# Nanobody mutations against an aphid odorant binding protein

The target is the pheromone/general odorant binding protein of Cinara cedri.

Target sequence: MALWKLQVSVLWCGLALLCSSFVNGKYSAEDVDLFGNLCNATKEDMDVVKNYDVPSTETGKCFMKCLCEKSGMLDSYGKYSRTGTKEVLTKYWPETPVNIITKVNDACYMESLKISPTELGTCNYYYKVKKCLNTQYKRYGML

Starting nanobody, numbered sequentially along the chain: EVQLVESGGGVVQPGGSLRLSCVASRIDVSLSINAWYRQTPGNQRDWLATIFRGGDTAYADSVKGRFTVSRDNAKNTVYLQMNSLRPEDTALYYCRDMLSNYWGQGTLVTVSS

The predicted pose of the binder on its target:
Amino acid sequence: MALWKLQVSVLWCGLALLCSSFVNGKYSAEDVDLFGNLCNATKEDMDVVKNYDVPSTETGKCFMKCLCEKSGMLDSYGKYSRTGTKEVLTKYWPETPVNIITKVNDACYMESLKISPTELGTCNYYYKVKKCLNTQYKRYGML
Amino acid sequence: EVQLVESGGGVVQPGGSLRLSCVASRIDVSLSINAWYRQTPGNQRDWLATIFRGGDTAYADSVKGRFTVSRDNAKNTVYLQMNSLRPEDTALYYCRDMLSNYWGQGTLVTVSS
Repeated sequence: MALWKLQVSVLWCGLALLCSSFVNGKYSAEDVDLFGNLCNATKEDMDVVKNYDVPSTETGKCFMKCLCEKSGMLDSYGKYSRTGTKEVLTKYWPETPVNIITKVNDACYMESLKISPTELGTCNYYYKVKKCLNTQYKRYGML
Repeated sequence: EVQLVESGGGVVQPGGSLRLSCVASRIDVSLSINAWYRQTPGNQRDWLATIFRGGDTAYADSVKGRFTVSRDNAKNTVYLQMNSLRPEDTALYYCRDMLSNYWGQGTLVTVSS
């Protein structure tokens, strides 16, 4: 008998037991609203983030910039920090293996080097960074 | 395992002051985003204040000007200084590490004459 079928049966009969194993959602609606309001995002931008996407409006791109700045993902020049981003990812995904964190971080660090130097400091730079990260999160089932 | 332990709650008269402490273990508060929340019976936890990794702060309108969040990196401790306390500030107060999503157990503040 497959273990997966046993787990499904337990869900029907034993949800109370599984509730004691709390699973934190990655993007709680309350946190998105809090950071969205602090970063002057619109409700539409916040709704995109709640649906595990990256908002592409000008306010949405600037929301991404604000998040990068406040989390410690950037170096002193406002660029993608390989070290700072790894620390943030490690804290935010404590159950994800370090080799996966490294793959995500290195992929998006390398992508950040391809962004035109004229975009550094613009909201579009941080949109592209967050877009890369979001793609990697989905690739590894992190969302 | 990460632990956050709040202390400093108690009973105080309206207009009084309290300083809450949140001591962290197995996590460096200077490398994180730290927040304070409060909860009254039957209600959701309300956000009060955040100190960001770079040291800048943000406050809910209900506490702005009365409450101050700060951090002592050497003691791995986050503080909430609460001044001009009102009866409506009576609640269970929690600290939270917003990056790792760990919560403390809470400390009770009672403001009554």

All structures and outcomes here are computed by a structural model, and none has been checked by experiment.

## A to V at position 58, S to Y at position 100

The binder's A58, in CDR2, rests against the target's L38, while S100 in CDR3 grazes the target's K91. Predicted binding is sharply reduced, and the model cannot place the binder reliably. Both replacements are larger, so crowding is plausible at either site. The starting design remains the current lead.

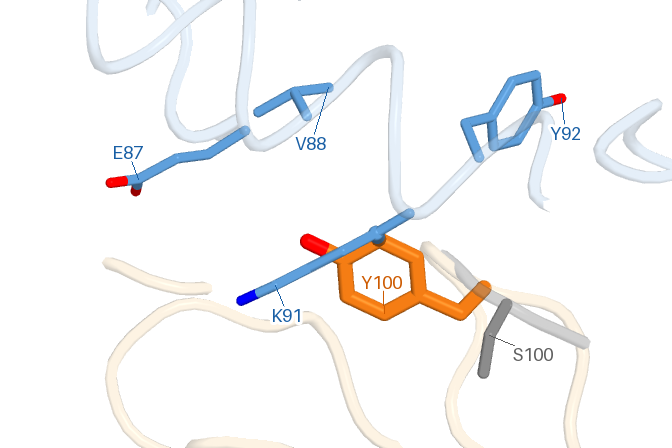
S to Y at position 100 near the target's E87, V88, K91 and Y92, with the old side chain gray, the new one orange and target residues blue. Throughout, dashed lines are the polar contacts of just the one model drawn; the text follows the consensus of the predictions, so the two can differ.

## L to D at position 31, F to I at position 52

In CDR1, L31 brushes the target's E87 and K91. In CDR2, F52 lies against the target's F35 and K70. This design comes out far behind in the prediction, with no dependable binding geometry. Isoleucine lacks the broad face of an aromatic ring, and aspartate could be repelled by E87, but the two effects cannot be separated.

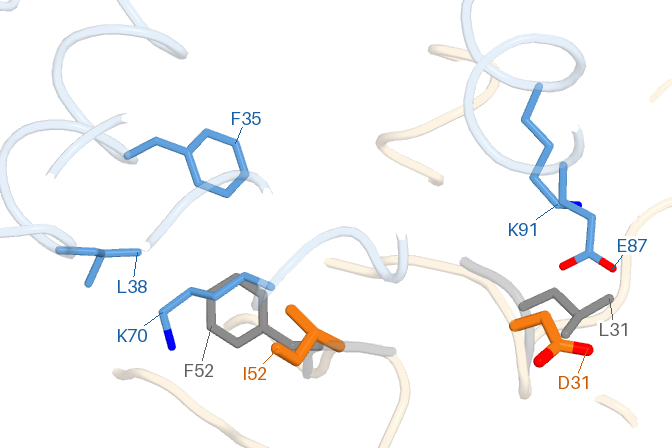
F to I at position 52 and L to D at position 31, overlaid on the earlier pose beside the target's F35, K70, E87 and K91.

## R to L at position 53, M to F at position 98

The binder's R53 touches the target's G72 and forms a salt bridge with E87, while M98 in CDR3 meets the target's F35. The modelled interface deteriorates badly, leaving the binder's placement uncertain. Leucine offers no polar group, and a rigid ring may not fit where flexible methionine does.

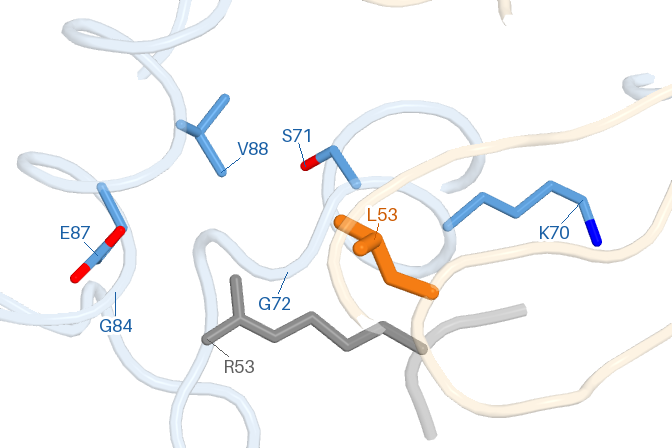
R to L at position 53 near the target's K70, S71, G72 and E87.

## D to Q at position 56, N to H at position 101

The binder's D56 forms a salt bridge with the target's K70, whereas N101 has no consistent partner. The pair is computed to be unfavorable, so the lead stands. H101 now reaches the target's Y92 and M98 picks up the target's L34, but Q56 makes no lasting contact. The added packing may not compensate for the lost charge pair.

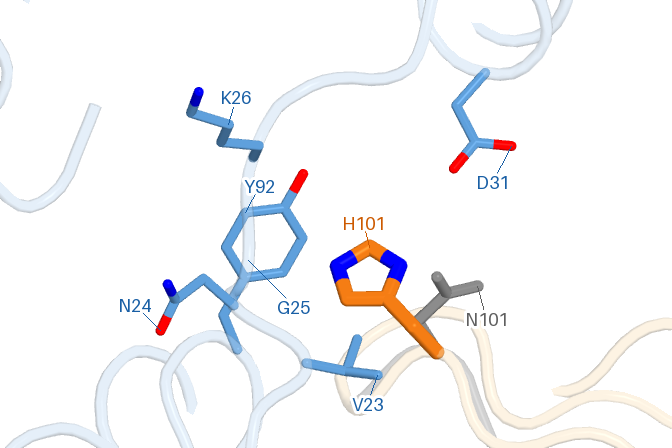
N to H at position 101 near the target's V23, D31 and Y92, with the old binder overlaid on the new pose.

## I to V at position 27, S to R at position 100

I27 in CDR1 and S100 in CDR3 both lightly touch the target's K91. Predicted binding falls steeply, and no reliable pose emerges. Arginine would put a positive charge near that lysine. Like the earlier tyrosine, it is also much bigger than serine, so position 100 may have little room.

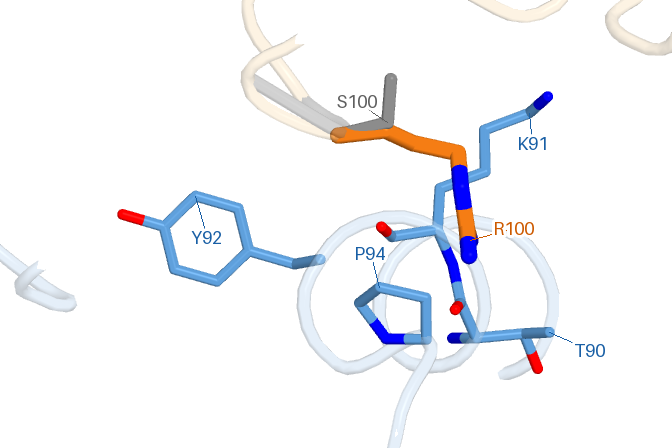
S to R at position 100, overlaid on the earlier pose near the target's T90, K91, Y92 and P94.

## S to P at position 32, D to L at position 56

The binder's S32 skims the target's K91, and D56 pairs with the target's K70. The design is far inferior in the prediction and has no trustworthy docked arrangement. Leucine cannot pair with a charge, and proline may distort CDR1 by restricting its backbone.

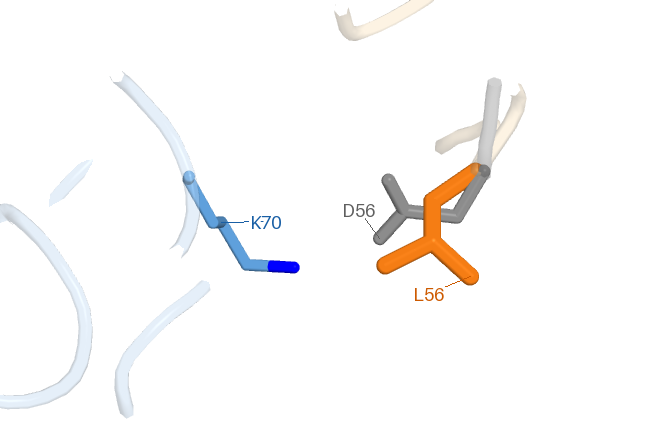
D to L at position 56, overlaid on the earlier pose beside the target's K70.

## F to L at position 52, L to E at position 99

The binder's F52 contacts the target's F35 and K70, and L99 leans on the target's K91. Together the mutations are computed to be strongly unfavorable, and the pose becomes uncertain. Glutamate near lysine looks attractive, but much of a lysine side chain is hydrocarbon, which leucine can cover. Losing the ring at 52 could equally be responsible.

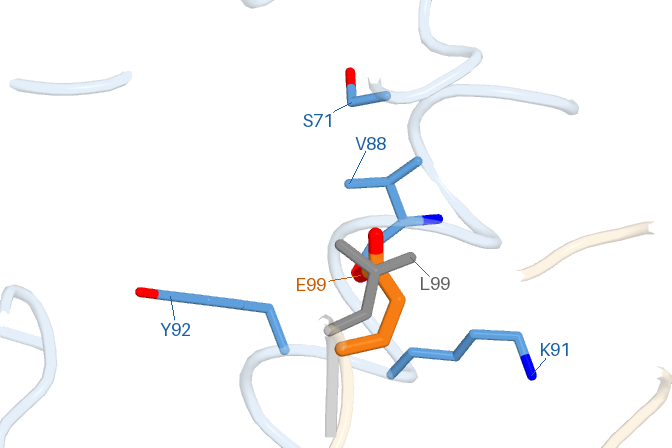
L to E at position 99, overlaid on the earlier pose near the target's S71, V88, K91 and Y92.

## L to R at position 31, D to G at position 56

The binder's L31 sits at the fringe of the target's E87 and K91, while D56 bridges to the target's K70. Predicted binding is greatly reduced, with no convincing placement. Arginine might be repelled by K91, and glycine both removes a charge and loosens the backbone.

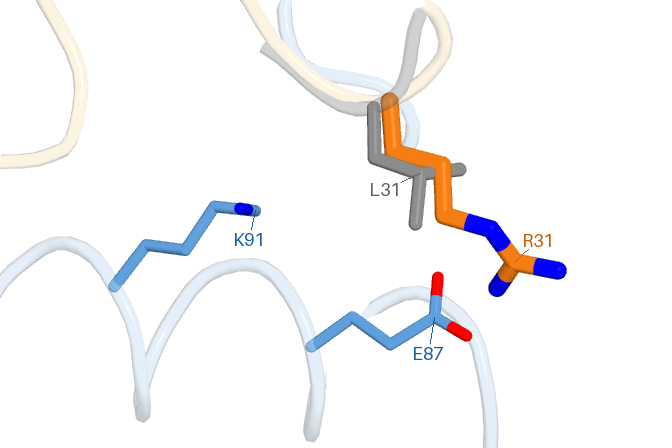
L to R at position 31, overlaid on the earlier pose beside the target's E87 and K91.

## I to V at position 27, R to Q at position 53

The binder's I27 grazes the target's K91. R53 lies against the target's G72 and pairs with E87. Predicted binding is improved, and this design becomes the current lead with both mutations.

V27 keeps the light touch on K91, while Q53 forms a hydrogen bond to the backbone of G72. That bond is a plausible source of the gain, since the amide of glutamine suits an exposed loop backbone. The design advances despite losing the salt bridges to both E87 and, from D56, K70. The tolerance of V27 here also points to R100 as the likelier problem in their earlier pairing.

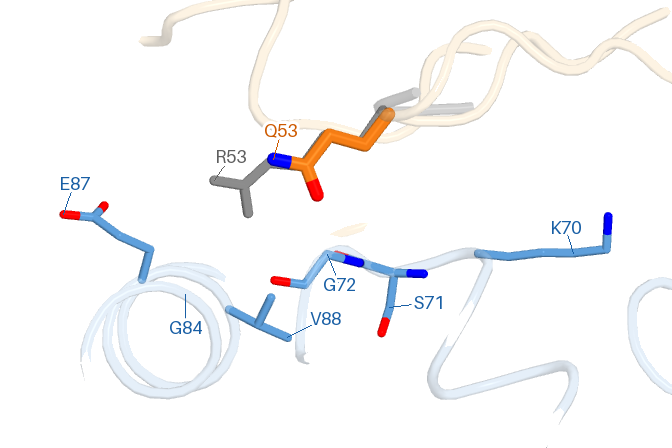
R to Q at position 53 near the target's K70, S71, G72 and E87.

## Q to A at position 53, A to V at position 58

In the new lead, Q53 bonds to the backbone of the target's G72, and A58 still meets the target's L38. The prediction puts this design far behind, without a settled pose. Alanine cannot make a side-chain hydrogen bond. Valine at 58 has also appeared in a large setback before, so either mutation is suspect.

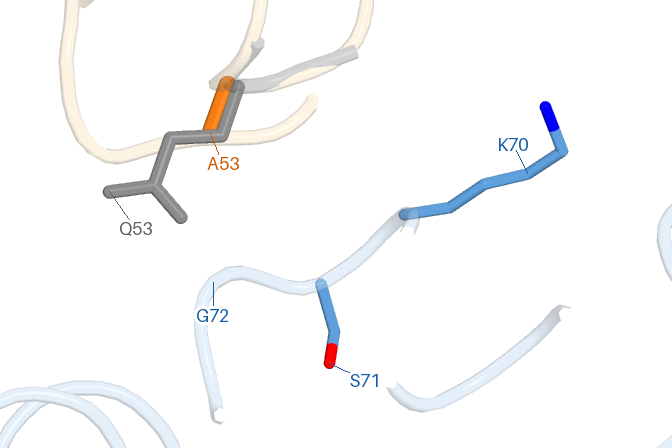
Q to A at position 53, overlaid on the earlier pose near the target's K70, S71 and G72.

## Q to Y at position 53, R to F at position 96

The binder's Q53 bonds to the target's G72 backbone, and R96 in CDR3 forms a salt bridge with the target's D31. The modelled interface deteriorates severely, and the binder cannot be positioned with confidence. Phenylalanine would deprive D31 of its partner, while tyrosine may be too rigid to follow the target's loop.

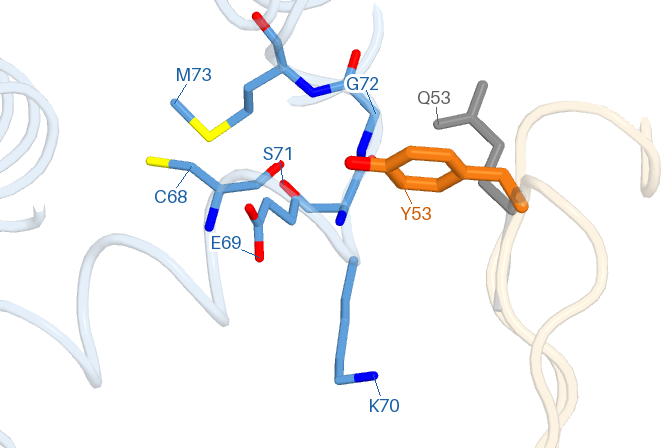
Q to Y at position 53, overlaid on the earlier pose near the target's E69, K70, S71 and G72.

## L to P at position 31, F to V at position 52

In the current lead, the backbone of L31 forms a hydrogen bond with the target's K91, and F52 covers the target's F35 and K70. Predicted binding drops a long way, and the pose is unreliable. Proline could bend the backbone away from K91, and valine fills much less space than phenylalanine.

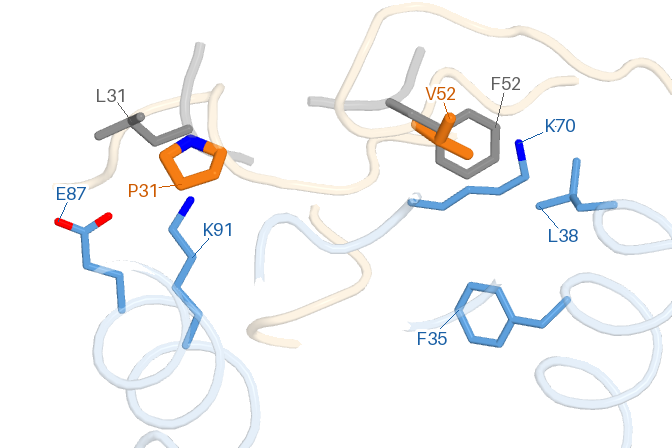
F to V at position 52 and L to P at position 31 near the target's F35, K70, E87 and K91.

## V to I at position 27, G to R at position 54

The binder's V27 makes slight contact with the target's K91, while G54 in CDR2 has no regular partner. The modelled interface improves, and both mutations pass into the new lead.

The restored I27 sits more firmly against K91, and R54 just reaches the target's E69, L74 and D75, where the two acids may favor a positive charge. The binder's Q53 trades its G72 hydrogen bond for a backbone-to-backbone bond with K70 and contact with S71, and D56 regains its salt bridge to K70. The gain may therefore reflect a resettling of CDR2 as well as the new side chains.

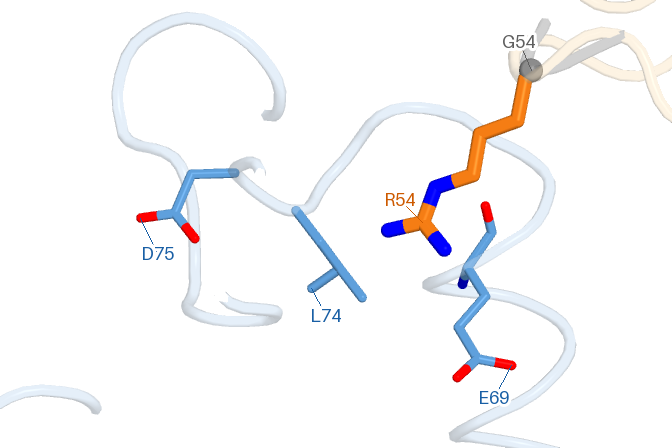
G to R at position 54 beside the target's E69, L74 and D75.

## I to W at position 33, F to L at position 52

I33 in CDR1 nestles against the target's F35, K70 and S71, and F52 now spans the target's F35, L38 and K70. The result is computed to be highly unfavorable, with no credible pose. Tryptophan may overfill this shared patch. Every design lacking the ring at 52 has also fallen far behind, though always with a second mutation present.

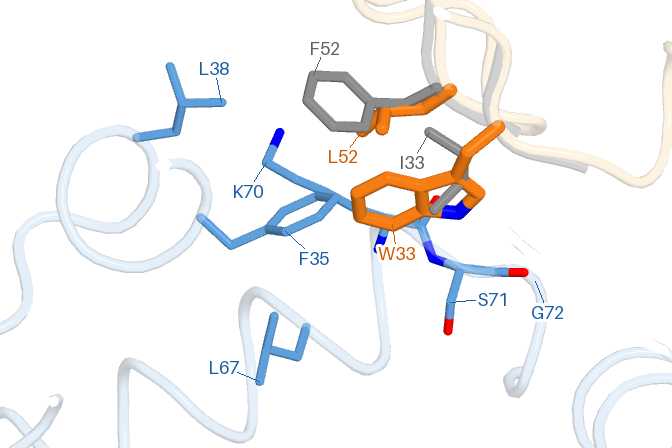
I to W at position 33 and F to L at position 52, overlaid on the earlier pose near the target's F35, L38, K70 and S71.

## L to T at position 31, I to M at position 33

The binder's L31 lightly touches the target's S71, E87 and K91, while I33 contacts the target's F35, K70 and S71. This design comes out ahead in the prediction and takes the lead.

T31 forms hydrogen bonds to K91 through both backbone and side chain, and the backbone of the binder's D28 also bonds to K91. M33 keeps the partners that isoleucine had. A small, neutral hydroxyl side chain may suit position 31 better than the charged residues or proline tried earlier, although flexible methionine could share the credit.

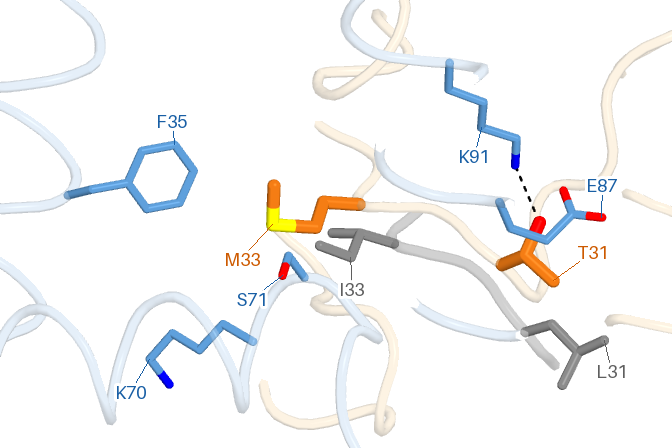
I to M at position 33 and L to T at position 31 near the target's F35, K70, S71, E87 and K91.

## The final design

This last lead is the best overall, with a confidently modelled interface and predicted binding far superior to the start. It carries L to T at position 31, I to M at position 33, R to Q at position 53 and G to R at position 54.

Final sequence: EVQLVESGGGVVQPGGSLRLSCVASRIDVSTSMNAWYRQTPGNQRDWLATIFQRGDTAYADSVKGRFTVSRDNAKNTVYLQMNSLRPEDTALYYCRDMLSNYWGQGTLVTVSS

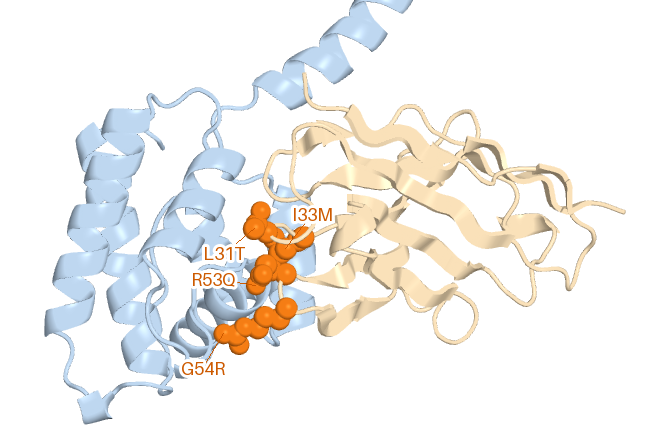
The final complex, with the target pale blue, the binder pale orange and side chains that differ from the start as orange spheres.

## What this target wants from a binder

The predictions favor hydrophobic cover for the target's helical L34, F35 and L38. The binder supplies it with aromatic W47 in the framework, aromatic F52, small A58 and flexible M33 and M98.

Around the target's K91, they favor hydrogen bonds from T31 and the D28 backbone, with packing from I27, small S100 and L99, which also reaches the target's V88. Along the target's K70 to D75, they favor polar Q53 and long, positive R54, which in the final model bonds to the D75 backbone. Negative D56 complements the target's K70, and positive R96 complements its D31.

The predictions argue against replacing the ring at 52, adding bulk at 58 or 100, or using tryptophan at 33, proline at 31 or 32, charge at 31 or 99, or leucine, alanine or tyrosine at 53. Designs that mutate away the charge at 56 or 96 also fall behind. Because every mutation was tested in a pair, these are likely preferences rather than isolated effects.